The binder covers a partly helical patch of target surface, where aromatic side chains sit among lysines and glutamates, with loops alongside. The patch belongs to an erythromycin biosynthesis protein CIII-like C-terminal domain-containing protein from Clostridium.

Target sequence: MPQPVNIKLYRDISHLYQNYGSKKIVILLISAGAITPDMYQKIILDTFLGSEFDVIVTAGGNPRFKASTNSNTGNVHFMNMVPSDKVLKMADIAIHHGGQNTTVQCIENEVPAIIFPGKHFERYFNAEKASEIGCALNPSIYNFNKEFLLKMCTKIIKDNTFKQNLKIYSAKIKSLGGAAKAADFILNY

Starting minibinder: MDKVKAELLDIAAKVLSMIASTKDEEDKKTLKAHYEFILSALETGRNPKDVAKASAKFLKYFAQ

The 64-residue binder meets the target with its second and third helices and the loop between them. Below, residues numbered above 100 are the target's, and the rest are the binder's. Every effect is computed rather than measured, by comparing predicted structures of the interface. Each trial starts from the best design so far and is judged against it, and only improvements are kept.

## Trial 1

Problem: Is F to I at position 37 predicted to hurt or help binding?

Solution: It hurts predicted binding. In helix 2, F37 lies against target F121, E122 and F125. Isoleucine trades F125 for Y189, and hydrogen bonds from T30 and N47 to the target backbone disappear. The ring probably seats the helix better.

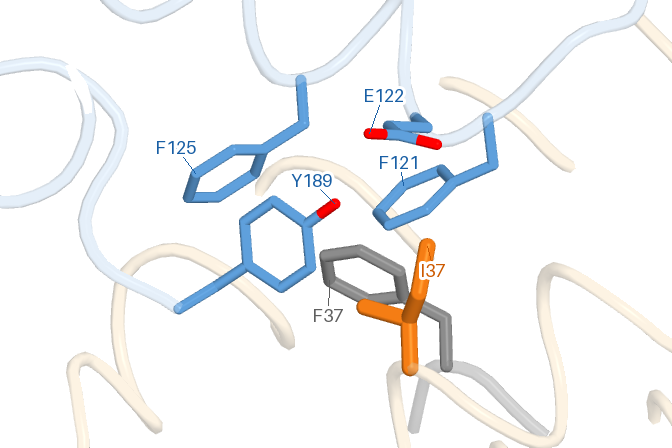
F to I at position 37, with the old side chain gray, the new one orange, and target F121, E122, F125 and Y189 blue. Here and below, any dashes link polar atoms that lie close in one sampled model; a bond that most other predictions lack is treated as absent in the text.

## Trial 2

Problem: How does predicted affinity change with H to N at position 34?

Solution: Predicted affinity falls sharply. H34, in helix 2, rests on F121. Asparagine keeps that contact, reaches H120 and hydrogen-bonds to the backbone of K119 and F121, while T30 and N47 lose their backbone bonds. This exchange doesn't readily explain so large a drop.

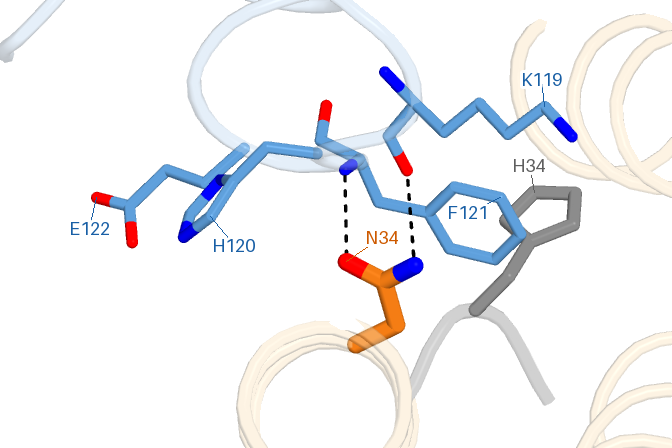
H to N at position 34, with target K119, H120 and F121.

## Trial 3

Problem: How do H to V at position 34 and N to I at position 47 look for binding?

Solution: Very poor; predicted binding deteriorates greatly, and the binder cannot be placed reliably. Previously, H34 touches F121, while loop residue N47 meets F125 and N188 and hydrogen-bonds to the L187 backbone. Either branched, nonpolar replacement could be responsible.

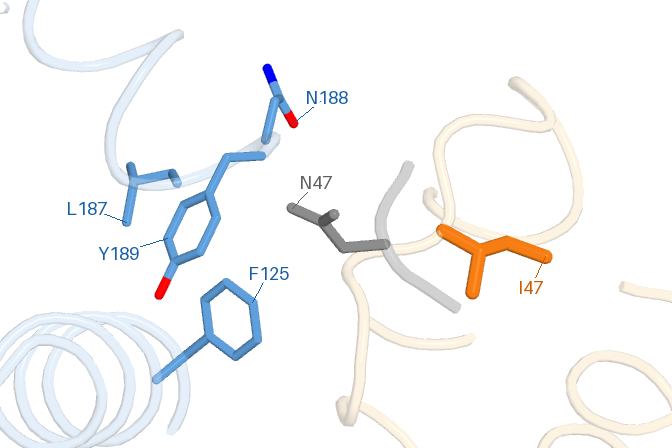
N to I at position 47, laid onto the earlier pose beside target F125, L187 and N188.

## Trial 4

Problem: Does F to W at position 58 hurt or help modelled binding?

Solution: It hurts in the model. F58, in helix 3, nestles among K119, H120, F121 and Y124. Tryptophan gains a hydrogen bond to the K119 backbone but leaves H120, and T30 loses its own bond to K119. The larger ring may disturb its neighbours.

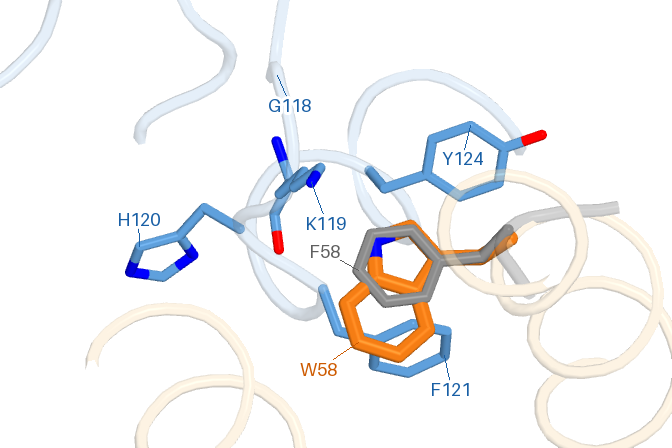
F to W at position 58, with target K119, F121 and Y124.

## Trial 5

Problem: What happens to predicted affinity with K to V at position 57?

Solution: Predicted affinity falls. Valine preserves this helix 3 contact with Y124 but cannot form lysine's salt bridge to E128, a likely cause. Y61 also loses touch with Y124 and Y142.

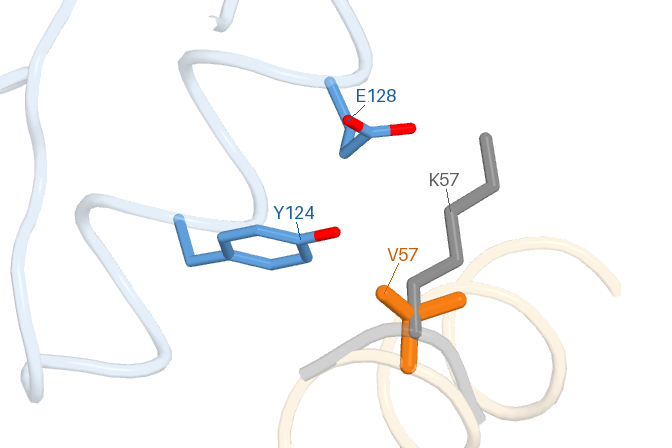
K to V at position 57, with target Y124 and E128.

## Trial 6

Problem: How do R to D at position 46 and F to S at position 58 look for binding?

Solution: Very poor; predicted binding is far weaker, with no dependable arrangement of the complex. Aspartate reverses a loop charge beside N188, and serine removes the ring lying against F121 and Y124. Their effects can't be separated.

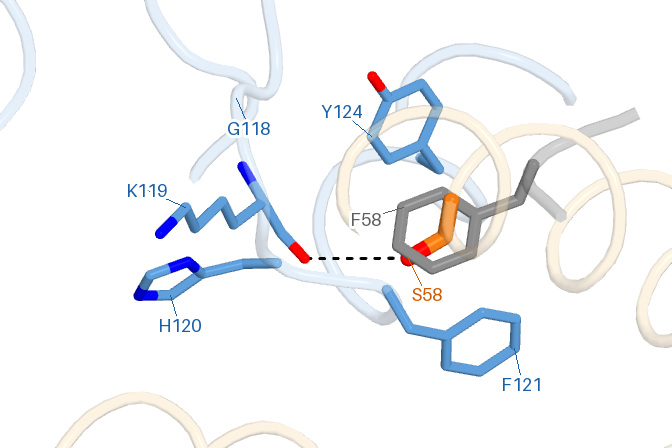
F to S at position 58, with target K119, F121 and Y124.

## Trial 7

Problem: Is F to K at position 58 expected to hurt or help binding?

Solution: It hurts predicted binding badly, leaving the binder's position uncertain. A flexible, positive side chain replaces the ring between K119 and the target's aromatics. Since tryptophan also falls short, phenylalanine's size and nonpolar face both seem to matter.

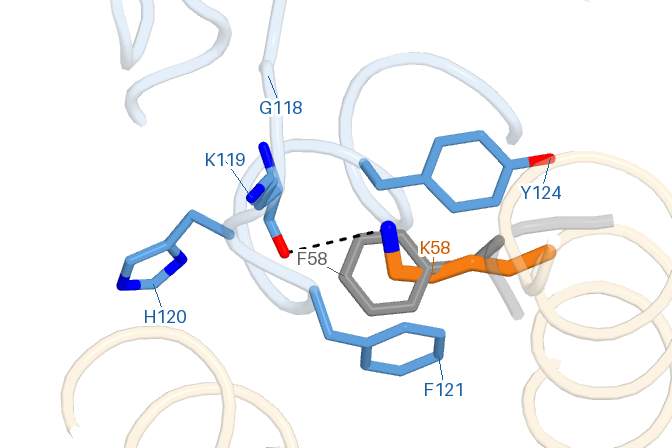
F to K at position 58, with target K119, H120 and F121.

## Trial 8

Problem: How does predicted affinity respond to D to E at position 27?

Solution: Predicted affinity holds steady. D27, in helix 2, forms a salt bridge with K119, whereas the longer glutamate only grazes it. That bridge apparently contributes little.

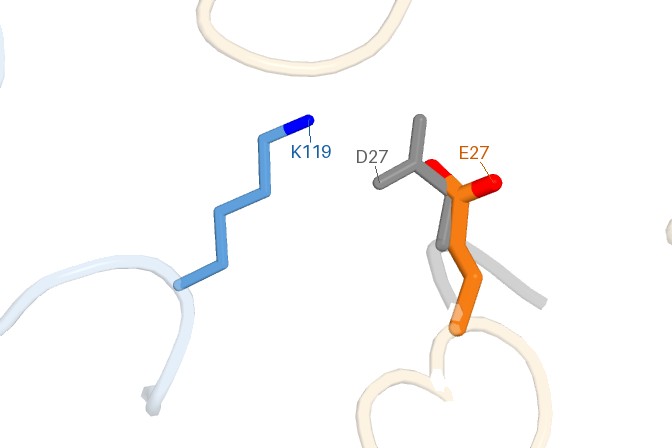
D to E at position 27, with target K119.

## Trial 9

Problem: How does F to V at position 37 look for binding?

Solution: Very poor; predicted binding deteriorates steeply. Valine retains F121 and E122 but misses F125, and S55 comes away from F121. The decline from phenylalanine to isoleucine to valine suggests this position needs bulk.

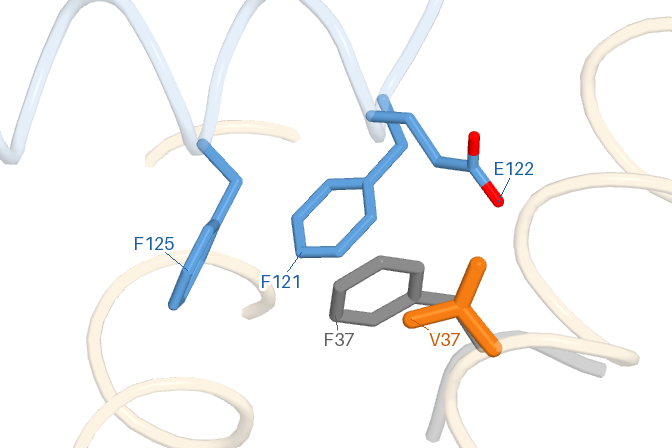
F to V at position 37, with target F121, E122 and F125.

## Trial 10

Problem: Does S to M at position 55 hurt or help predicted binding?

Solution: It hurts greatly in the prediction, which offers no trustworthy placement. Little S55, in helix 3, sits against F121, where there may be no room for methionine.

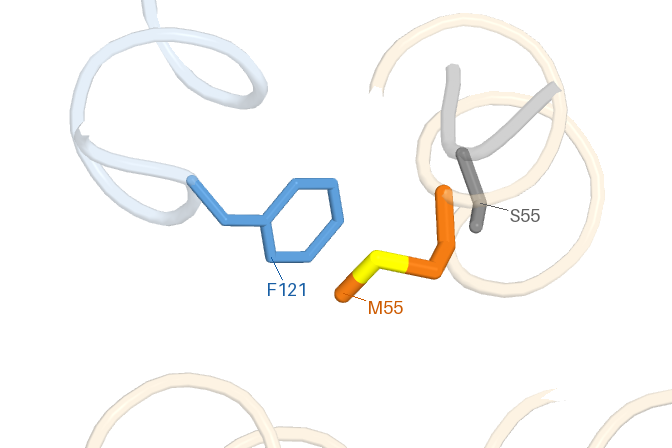
S to M at position 55, with target F121.

## Trial 11

Problem: How does predicted affinity change with F to W at position 58 and Y to I at position 61?

Solution: Predicted affinity falls. Tryptophan again swaps H120 for a backbone bond to K119. Further along helix 3, isoleucine keeps Y124 but gives up tyrosine's contacts with I141 and Y142, including a backbone hydrogen bond. Tryptophan alone is already a setback, so isoleucine's share is unclear.

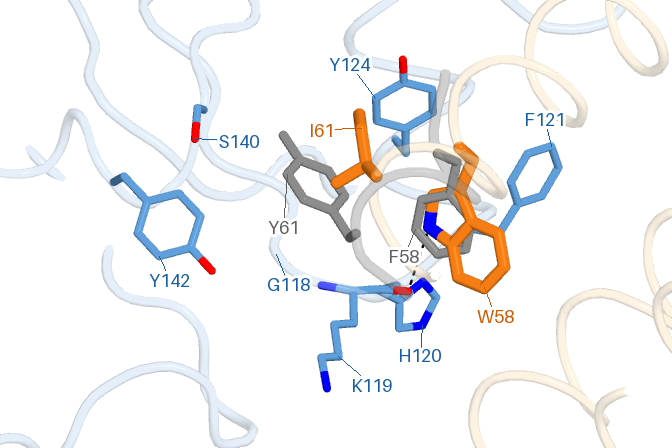
F to W at position 58 and Y to I at position 61, with target K119, Y124 and Y142.

## Trial 12

Problem: How do N to S at position 47 and A to I at position 54 look for binding?

Solution: Promising: predicted binding improves, and both mutations are kept. In helix 3, A54 touches only F121 and Y124; isoleucine also reaches F125, E128 and K129. Serine loosens the loop's contacts and drops the L187 bond, while R46 gains a salt bridge to D184. Fuller hydrophobic packing is a plausible reason, but neither mutation is tested alone.

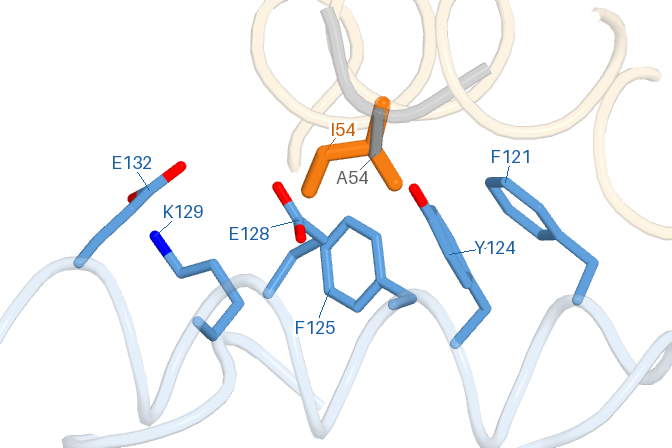
A to I at position 54, with target F121, Y124, F125, E128 and K129.

## Trial 13

Problem: Are F to V at position 37 and S to E at position 55 predicted to hurt or help binding?

Solution: They hurt predicted binding severely, and the new contacts are too uncertain to read. Both original residues touch F121. Valine alone is very costly in the starting design; glutamate may add crowding and buried charge.

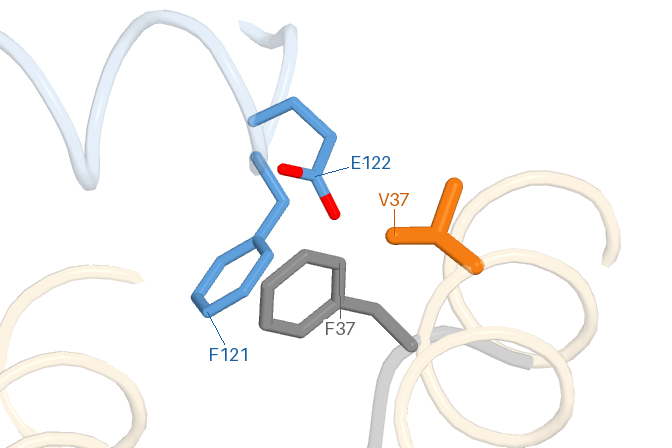
F to V at position 37, with target F121 and E122.

## Trial 14

Problem: What does K to Y at position 53 do to predicted affinity?

Solution: Predicted affinity hardly moves, so K53 stays. Its salt bridge from helix 3 to E132 gives way to faint contacts with E128 and E132. F37 regains F125, and Y61 loses its I141 hydrogen bond. The bridge may be dispensable, or these changes may cancel.

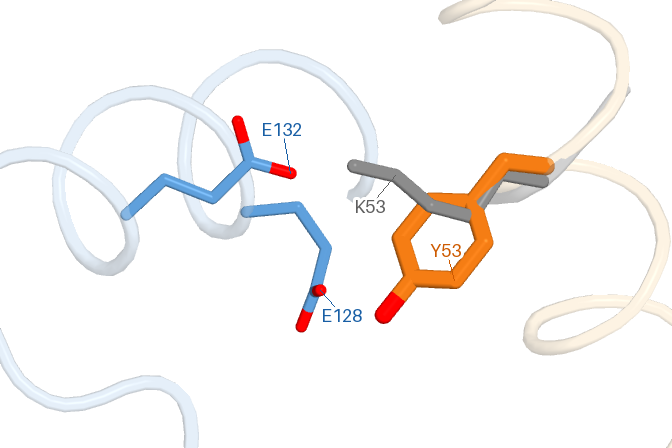
K to Y at position 53, with target E128 and E132.

## Trial 15

Problem: How does T to Q at position 30 look for binding?

Solution: Promising: predicted binding improves, and glutamine is carried forward. It still rests on K119 from helix 2, without threonine's backbone hydrogen bond. Elsewhere, D50 gains a hydrogen bond to N188. The local contacts don't explain the benefit, which may be indirect.

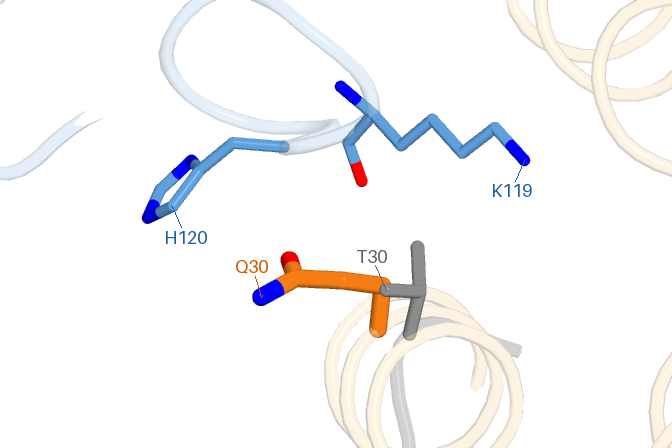
T to Q at position 30, with target K119 and H120.

## Trial 16

Problem: Do Q to E at position 30 and D to K at position 50 hurt or help modelled binding?

Solution: They hurt in the model. Glutamate keeps K119 and adds H120. In helix 3, lysine loses aspartate's K129 salt bridge and N188 hydrogen bond, and pairs with E132 in place of K53. That trade may be the cost, though neither mutation is isolated.

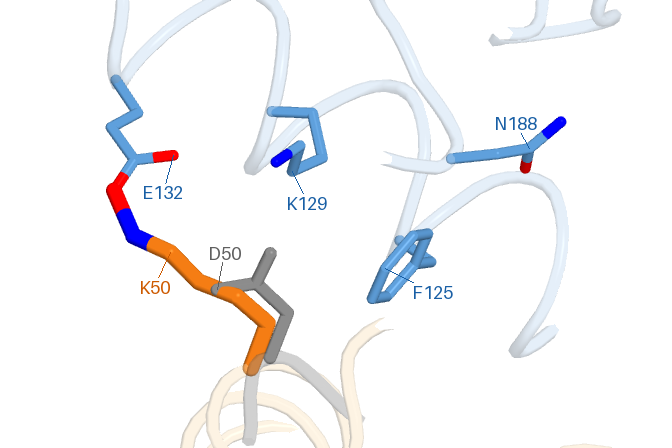
D to K at position 50, with target K129, E132 and N188.

## What the target wants

The best design overall carries T to Q at position 30, N to S at position 47 and A to I at position 54. It is predicted to bind far better than the start, with a confidently modelled interface.

Final sequence: MDKVKAELLDIAAKVLSMIASTKDEEDKKQLKAHYEFILSALETGRSPKDVAKISAKFLKYFAQ

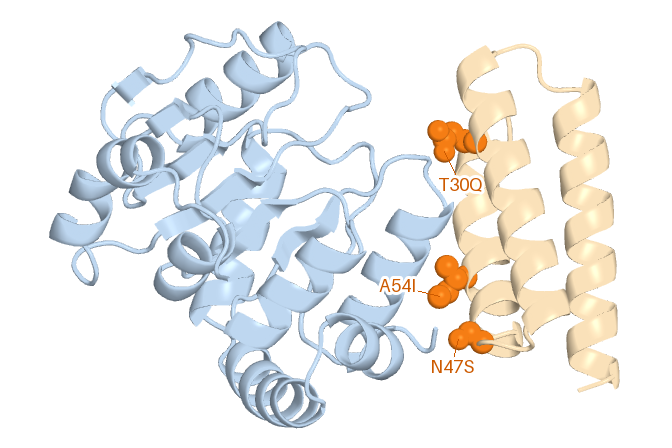
The final complex, with the target pale blue, the binder pale orange and the mutated side chains as orange spheres.

The predictions favor a snug hydrophobic cover over target F121, Y124 and F125. That means phenylalanine at binder positions 37 and 58, histidine at 34, a small side chain at 55, and isoleucine at 54 together with serine at 47. Around this core they favor glutamine at 30, lysine at 57 facing E128, and probably aspartate at 50 facing K129. The salt bridges from positions 27 and 53 appear more forgiving.

The predictions weigh against shrinking position 37, enlarging 55, or putting a bigger ring or a positive charge at 58. They also caution against judging a mutation by its new hydrogen bonds: asparagine at 34 and tryptophan at 58 both gain them, yet lower predicted affinity.